# Shaping a minibinder against FAD synthase

The surface this binder covers on FAD synthase from Methanopyrus kandleri has two parts: a helical face of hydrophobic side chains edged with lysines, and neighbouring loops that mix charged, polar and nonpolar residues. The binder has 65 residues, with strands between two helices. Nothing here has been made or tested, so structures and binding effects are all predictions.

The target sequence: MGKRVLAGGVFDILHPGHVAFLEEARKIAGKNGELVVVVARDETVRRLKRTPIVPEEQRVRMVSALKPVDRAILGHPRDFSITLKTVKPDVVVLGPDQDIDEKEVERWAERAGVDCEVRRIEKYERCPLDSTIKIVKRVIELWKRGELRV

The starting binder: SNEDVTDSEILIAKLMQILLKPGESLWIYKDEDGRYRVEYNGKIYPFREFWAKVHEVIDKLLAQH

The predicted pose of the binder on its target:
Amino acid sequence: MGKRVLAGGVFDILHPGHVAFLEEARKIAGKNGELVVVVARDETVRRLKRTPIVPEEQRVRMVSALKPVDRAILGHPRDFSITLKTVKPDVVVLGPDQDIDEKEVERWAERAGVDCEVRRIEKYERCPLDSTIKIVKRVIELWKRGELRV
Amino acid sequence: SNEDVTDSEILIAKLMQILLKPGESLWIYKDEDGRYRVEYNGKIYPFREFWAKVHEVIDKLLAQH
């Protein structure tokens, strides 16, 4: 039975960790299901005390091109319950390293009037540069050693 | 005495912002005279003064991760 699955994130500098996460989310949707990915707006990222490297329009365009993704959309800038109401997913999927706990998502779903399951993906394939922080650390390390011209 | 701040120096400083922990700040701006300043954790430096110690700051930030 196909399910509509929602996965959310910043997806700033894309890396294989993003792909692995979305591949696991796609498996949850099943053969006849749909994976919808919600990309955080620049405003949302800045509210989390981060500066996005890649603008939101480019981030959502890149995510929409990933093989496991059926649709990519920009989220509501201030209220995730509005995003849930728009998408009406059967399942919301969280990554292993996301700080949002399942109860927070359940509260947003209740406010949206959406009956959905919340799952956290616990494992996926790892690689050396599978986070934005790791990529940034590598760039800065290369710069320190004189191996990177910028 | 205008400071020659390069695009690569600005880029590295912006990437350093990614490594900050909550409560830390790193801000690069031009003052009224067009000189680059750096605010780092509440203290303001001329850019060249901050940059003279940038490797020590980078080492601290990398160690946090």
């Amino acid at each position: 039975m196909g399910k509509r699955v929602l996965a959310g994130g910043v997806f700033d500098i894309l890396h294989p960790g993003h792909v692995a996460f979305l591949e696991e989310a796609r498996k949850i949707a099943g053969k006849n299901g749909e994976l919808v990915v919600v990309v955080a707006r620049d405003e949302t990222v800045r509210r989390l005390k981060r500066t996005p490297i890649v603008p939101e329009e480019q981030r959502v365009r890149m995510v929409s091109a990933l093989k496991p993704v059926d649709r990519a959309i920009l989220g509501h800038p201030r209220d995730f319950s509005i995003t849930l109401k728009t998408v009406k997913p059967d399942v919301v999927v969280l990554g292993p390293d996301q700080d949002i706990d399942e109860k927070e998502v359940e509260r947003w779903a209740e406010r949206a009037g959406v009956d959905c399951e919340v799952r956290r993906i616990e494992k996926y394939e790892r690689c050396p540069l599978d986070s934005t922080i790791k990529i940034v650390k590598r760039v800065i390390e290369l710069w320190k050693r004189g191996e990177l011209r910028v | 005495s205008n400071e020659d701040v390069t695009d690569s120096e600005i880029l590295i400083a912006k990437l350093m912002q990614i490594l900050l922990k909550p409560g830390e700040s790193l801000w690069i701006y031009k003052d009224e005279d067009g000189r680059y300043r750096v605010e780092y954790n509440g203290k303001i430096y001329p850019f060249r003064e901050f940059w003279a110690k940038v490797h020590e700051v980078i080492d601290k930030l990398l160690a946090q991760h």

Each trial makes replacements in the reference, meaning the best design so far.

1. Do lysine in place of Leu11 and proline in place of Ile58 improve, impair or maintain binding? They likely impair it, and no reliable complex emerges. Leu11 only grazes the target's Val150, but Ile58, in the second helix, rests against its Ile140, Trp143 and Lys144. Proline could disrupt that helix, though the lysine may contribute too.

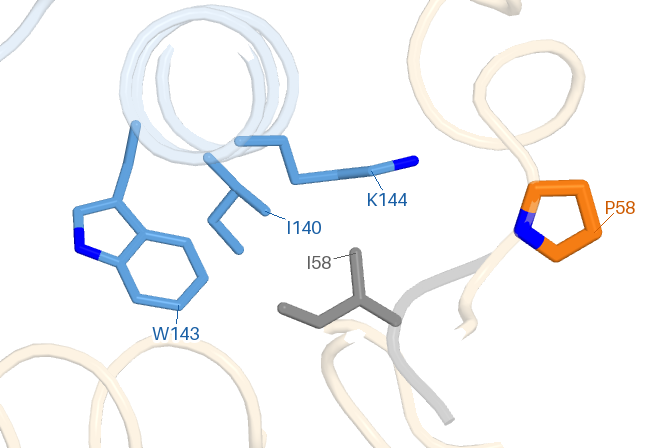
Proline in place of Ile58, overlaid on the earlier pose near target Ile140, Trp143 and Lys144, with the old side chain gray, the new one orange and target residues blue. Dashes in these pictures mark polar contacts in a single prediction; a bond that most other predictions lack is treated as absent in the text.

2. True or false: valine in place of Leu19 strengthens binding? False; predicted binding is essentially unchanged. This first-helix position still touches the target's Val136 and adds its Ile133 and Lys137. Meanwhile, the binder's Ser8 loses target Val150 and its His65 loses target Ile133, perhaps cancelling the gain. Leu19 stays.

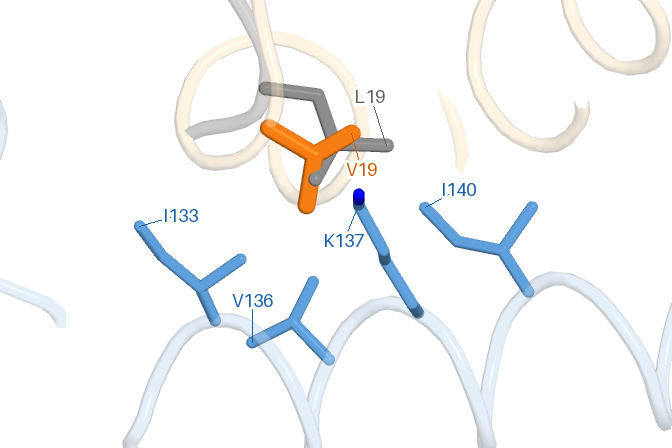
Valine in place of Leu19, beside target Ile133, Val136, Lys137 and Ile140.

3. Do methionine in place of Ser8 and isoleucine in place of Trp51 make the binder bind better? No, it is predicted to bind worse, with no dependable placement. In the reference, Ser8 meets the target's Val150 and Trp51 meets its Trp143. Losing an aromatic pairing could matter, as could enlarging the serine.

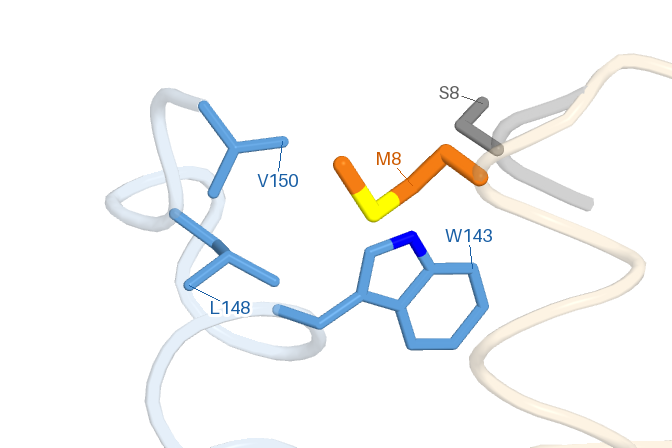
Methionine in place of Ser8, near target Trp143, Leu148 and Val150.

4. With phenylalanine in place of both Ile12 and Ile18, and tyrosine in place of Trp27, how does the binder compare? It is predicted to bind better and becomes the reference. In the first helix, Phe12 keeps the target's Trp143 and adds Val150, while Phe18 keeps the target's Ile53 and Val136 and adds Thr132. On the first strand, Tyr27 brushes target Thr51, where tryptophan had no lasting contact. Broader rings plausibly cover more nonpolar surface, but contacts also shift elsewhere and the credit belongs to the group.

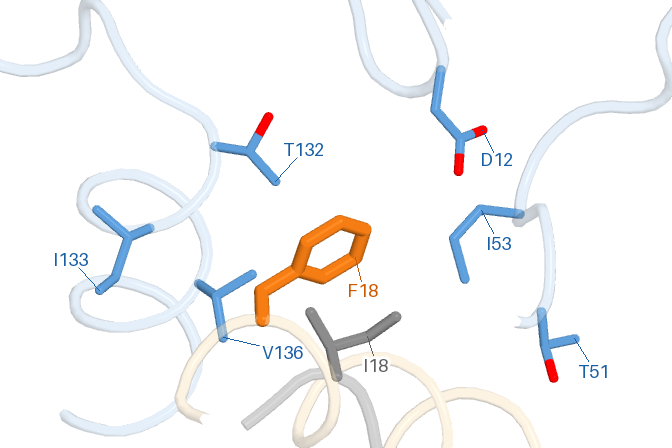
Phenylalanine in place of Ile18, among target Asp12, Ile53, Thr132 and Val136.

5. Will leucine in place of Lys14 and phenylalanine in place of Trp51 help, hurt or leave binding alone? They likely hurt it badly, leaving no trustworthy arrangement. The reference's Lys14 lies against the target's Thr51 and Ile53, and its Trp51 now touches target Val150. Both new side chains could make nonpolar contacts, so these contacts don't explain the drop.

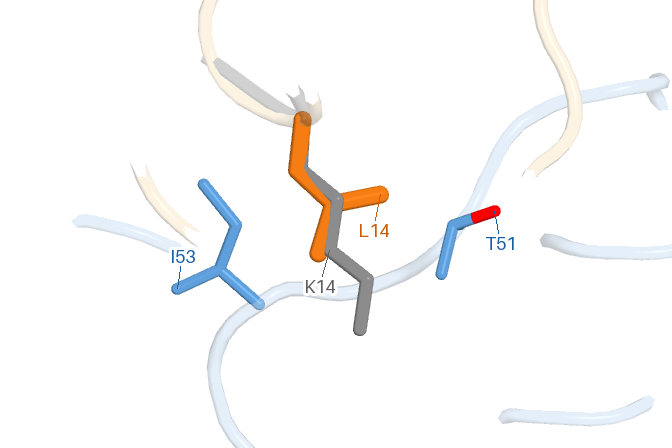
Leucine in place of Lys14, near target Thr51 and Ile53.

6. Is it true that proline in place of His55 strengthens binding? No; predicted binding gets weaker. Histidine rests on the target's Trp143, which proline hardly reaches. Proline also lacks the backbone NH that a helix uses for hydrogen bonding. These costs apparently outweigh new contacts elsewhere with the target's Ile140 and Arg50.

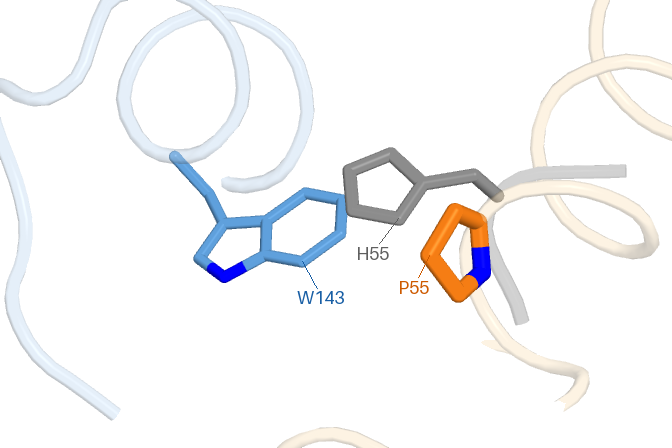
Proline in place of His55, beside target Trp143.

7. Do asparagine in place of Phe18 and alanine in place of Asp59 raise affinity? No, predicted affinity falls sharply, and the binder finds no convincing position. The pair removes a ring from the target's Ile53, Thr132 and Val136, along with the charge that forms a salt bridge to its Lys144. Either loss could be responsible.

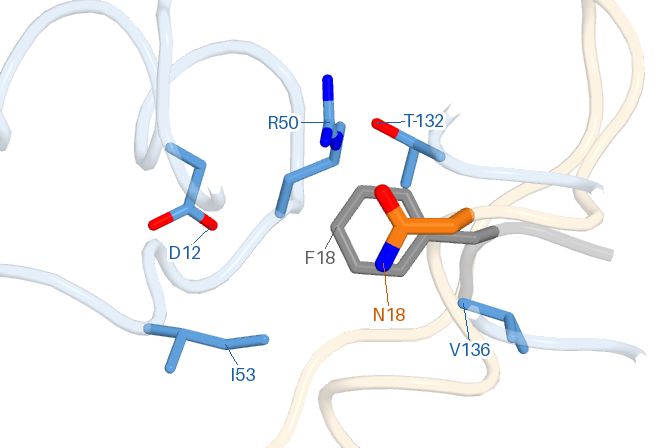
Asparagine in place of Phe18, near target Ile53, Thr132 and Val136.

8. How does the binder fare with methionine in place of Val54? It is predicted to bind better, and Met54 carries forward. Both side chains touch the target's Trp143 from the second helix. Elsewhere, the binder's Phe12 gains target Val139, and its Met16 and Ile58 gain target Ile140 as its Leu19 lets go. The longer, flexible methionine may help both helices settle against this hydrophobic face.

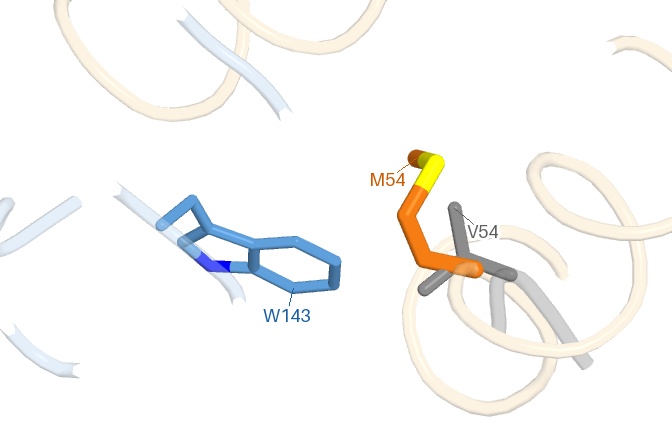
Methionine in place of Val54, beside target Trp143.

9. What do glycine in place of Phe12, leucine in place of Phe18 and aspartate in place of Glu24 do to binding? They likely impair it severely, and no reliable complex forms. Glycine leaves no side chain for the target's Val139, Trp143 and Val150, and leucine offers less surface to its Ile53, Thr132 and Val136. The reference's Glu24, in a loop, makes a backbone hydrogen bond with target Arg50. Losing the rings is a plausible but unisolated cause.

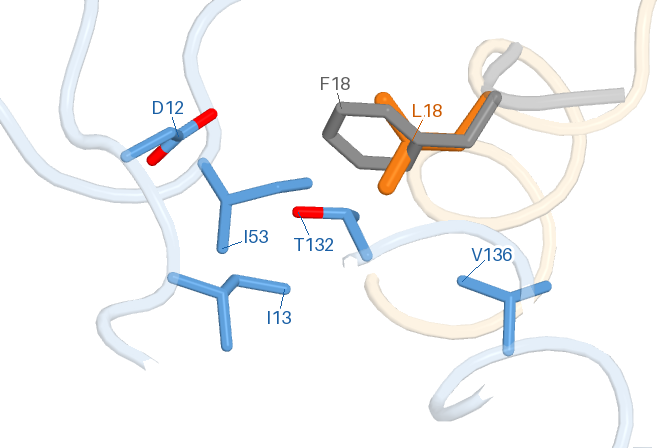
Leucine in place of Phe18, overlaid on the earlier pose near target Ile53, Thr132 and Val136.

10. True or false: tryptophan in place of Tyr27 tightens binding? False; modelled binding hardly changes. Tyrosine leans on the target's Lys49, whereas tryptophan leans on its Thr51. Either large aromatic seems to suit this loop, which suggests that the phenylalanines drove the gain in trial 4. Tyr27 stays.

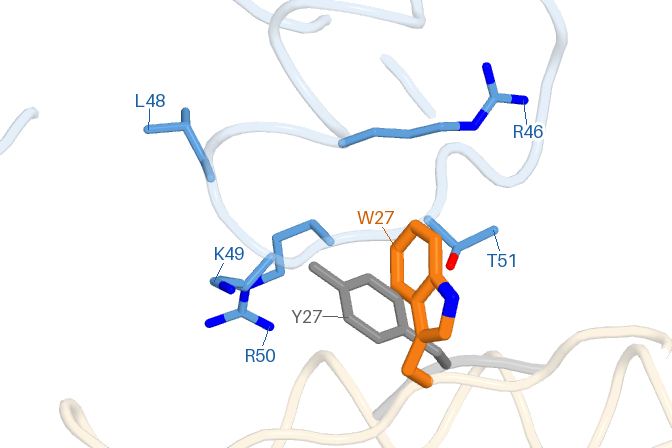
Tryptophan in place of Tyr27, beside target Lys49, Arg50 and Thr51.

11. Does valine in place of Ser8 make a better binder? No, it is expected to bind worse. Valine sits against the target's Val150, which serine only skims, but the binder's Glu9 loses its own contact there. The trade may be a poor one, or branched valine may suit the helix less well.

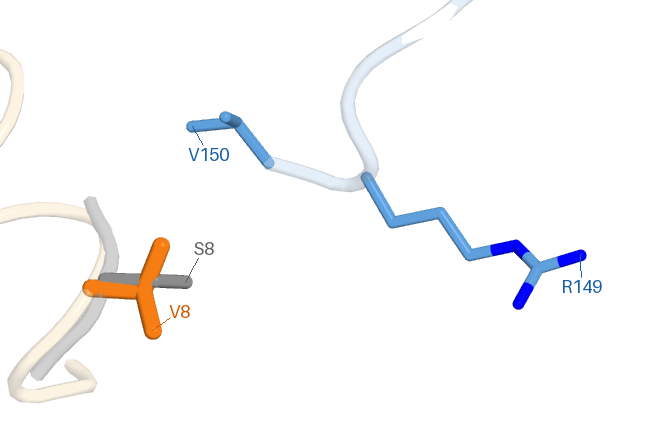
Valine in place of Ser8, near target Arg149 and Val150.

12. With leucine in place of both Glu9 and Lys14, where does the binder stand? Its predicted binding is far worse than the reference's, with no credible docking. Glu9 touches the target's Val150 and Lys14 its Thr51. Removing these charges makes the first helix greasier, but the old contacts don't reveal why that should cost so much.

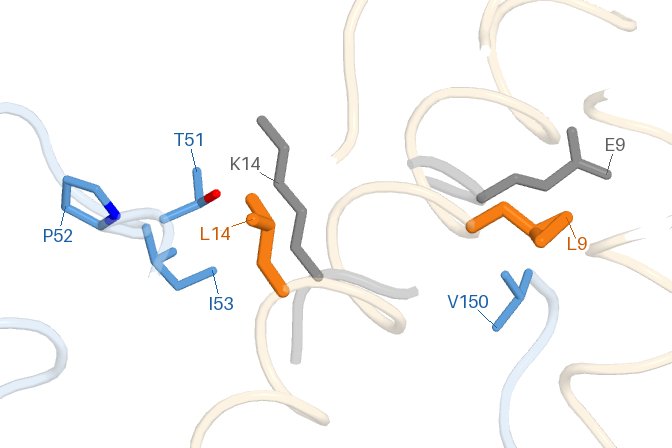
Leucine in place of Glu9 and Lys14, overlaid on the earlier pose near target Thr51, Ile53 and Val150.

13. Are aspartate in place of Phe18 and alanine in place of Leu19 likely to improve, impair or maintain binding? They likely impair it greatly, leaving the placement uncertain. Aspartate would bring a charge to the target's Ile53 and Val136, near its like-charged Asp12. Alanine shortens a side chain that reaches target Val136 and Lys137. Both could weaken the hydrophobic contact.

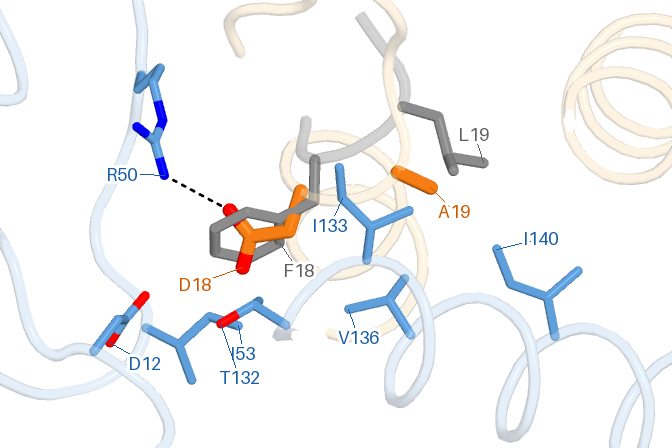
Aspartate in place of Phe18 and alanine in place of Leu19, near target Asp12, Ile53, Val136 and Ile140.

14. Is it true that leucine in place of Phe12 and tryptophan in place of Leu62 strengthen binding? No; predicted binding gets much weaker. Leu12 keeps the target's Trp143 and Val150 but misses Val139. Trp62 keeps the target's Lys137 and Ile140 and adds Glu141, while the binder's Met16 loses target Ile140. A smaller side chain at one end and a bulkier one at the other may unsettle the fit.

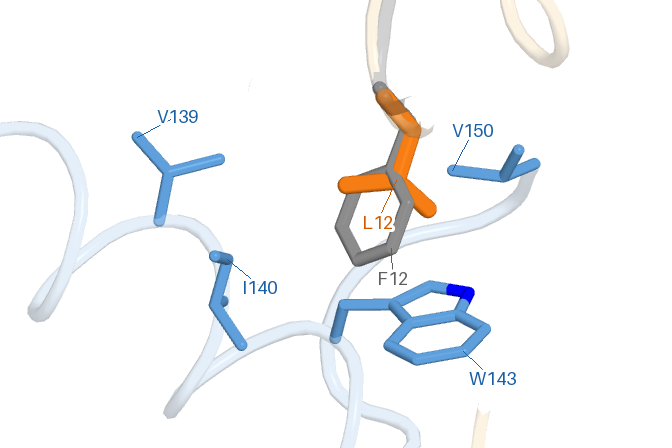
Leucine in place of Phe12, among target Val139, Ile140, Trp143 and Val150.

15. Do leucine in place of Lys14 and proline in place of Leu20 improve binding? Yes, predicted binding goes up, and both carry forward. Leu14 keeps the target's Thr51 and adds Ile53, a natural hydrophobic partner, which the binder's Leu11 and Phe18 release. Pro20 gives up leucine's contact with target Arg50, which Phe18 picks up, and may stiffen the loop after the first helix. Neither replacement is isolated, but the result casts suspicion on leucine's partners in trials 5 and 12.

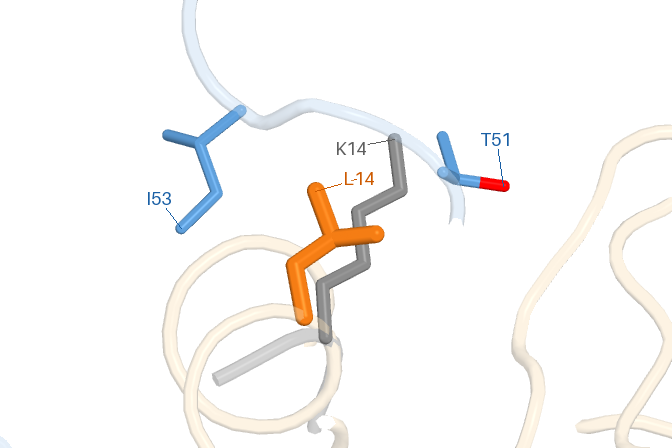
Leucine in place of Lys14, beside target Thr51 and Ile53.

16. With glutamate in place of Tyr27, how does the binder compare with the reference? It is predicted to bind far worse, without a dependable pose. Tyr27 now spreads across the target's Lys49, Arg50 and Thr51. A negative charge looks attractive beside those basic residues, but it apparently cannot substitute for a broad ring.

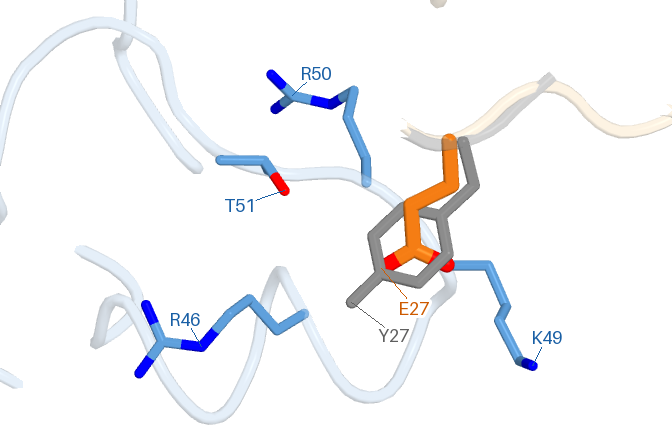
Glutamate in place of Tyr27, overlaid on the earlier pose near target Lys49, Arg50 and Thr51.

17. Do tyrosine in place of Phe18, histidine in place of Tyr27 and tyrosine in place of Glu39 improve, impair or maintain binding? They likely impair it. Tyr18 and His27 keep the old contacts and add hydrogen bonds to the target's Asp12 and Thr51, respectively. On the second strand, however, Tyr39 loses glutamate's salt bridge to target Lys49. That loss, or the cost of burying polar groups, may outweigh the new bonds.

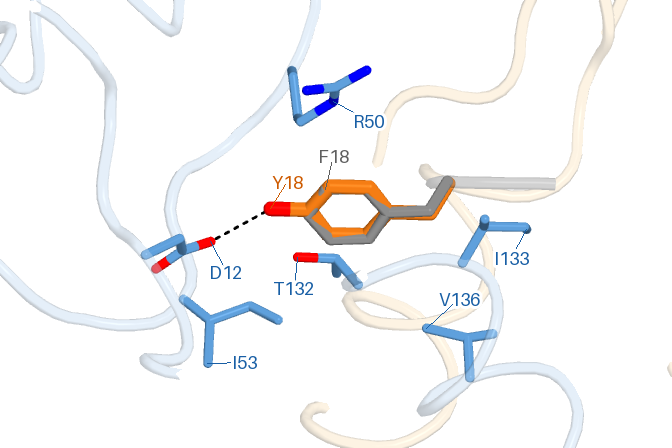
Tyrosine in place of Phe18, among target Asp12, Arg50, Thr132 and Val136.

The best design is the one from trial 15, with Phe12, Leu14, Phe18, Pro20, Tyr27 and Met54. Its modelled interface is confident, and it is predicted to bind far better than the starting binder.

Its sequence: SNEDVTDSEILFALLMQFLPKPGESLYIYKDEDGRYRVEYNGKIYPFREFWAKMHEVIDKLLAQH

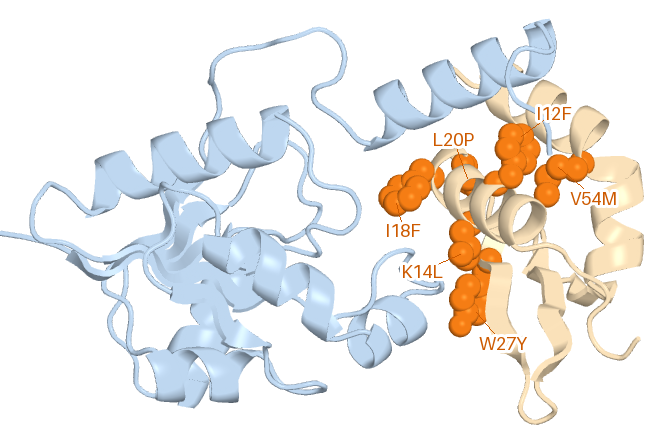
The final complex, with the target pale blue, the binder pale orange and side chains that differ from the start as orange spheres.

The predictions favor hydrophobic coverage of the target's Val136, Val139, Ile140 and Trp143. The binder supplies it through phenylalanines at 12 and 18, backed by Leu15, Met16, Leu19, Ile58 and Leu62, with methionine preferred to valine at 54. Its His55 rests on target Trp143 and its Trp51 on target Val150.

Along the target's loop from Lys49 to Ile53, the predictions favor a large aromatic at binder position 27 and leucine at 14, accompanied by Pro20. The binder's Gln17 and Ile28 add backbone hydrogen bonds with target Thr51. Acidic residues at binder positions 39 and 59 pair with the target's Lys49 and Lys144, though neither is changed alone.

The predictions disfavor proline in the second helix, glutamate at 27 and valine at 8. Designs that shrink the binder's side chains at 12, 18 or 51 also fare poorly, though always alongside other replacements.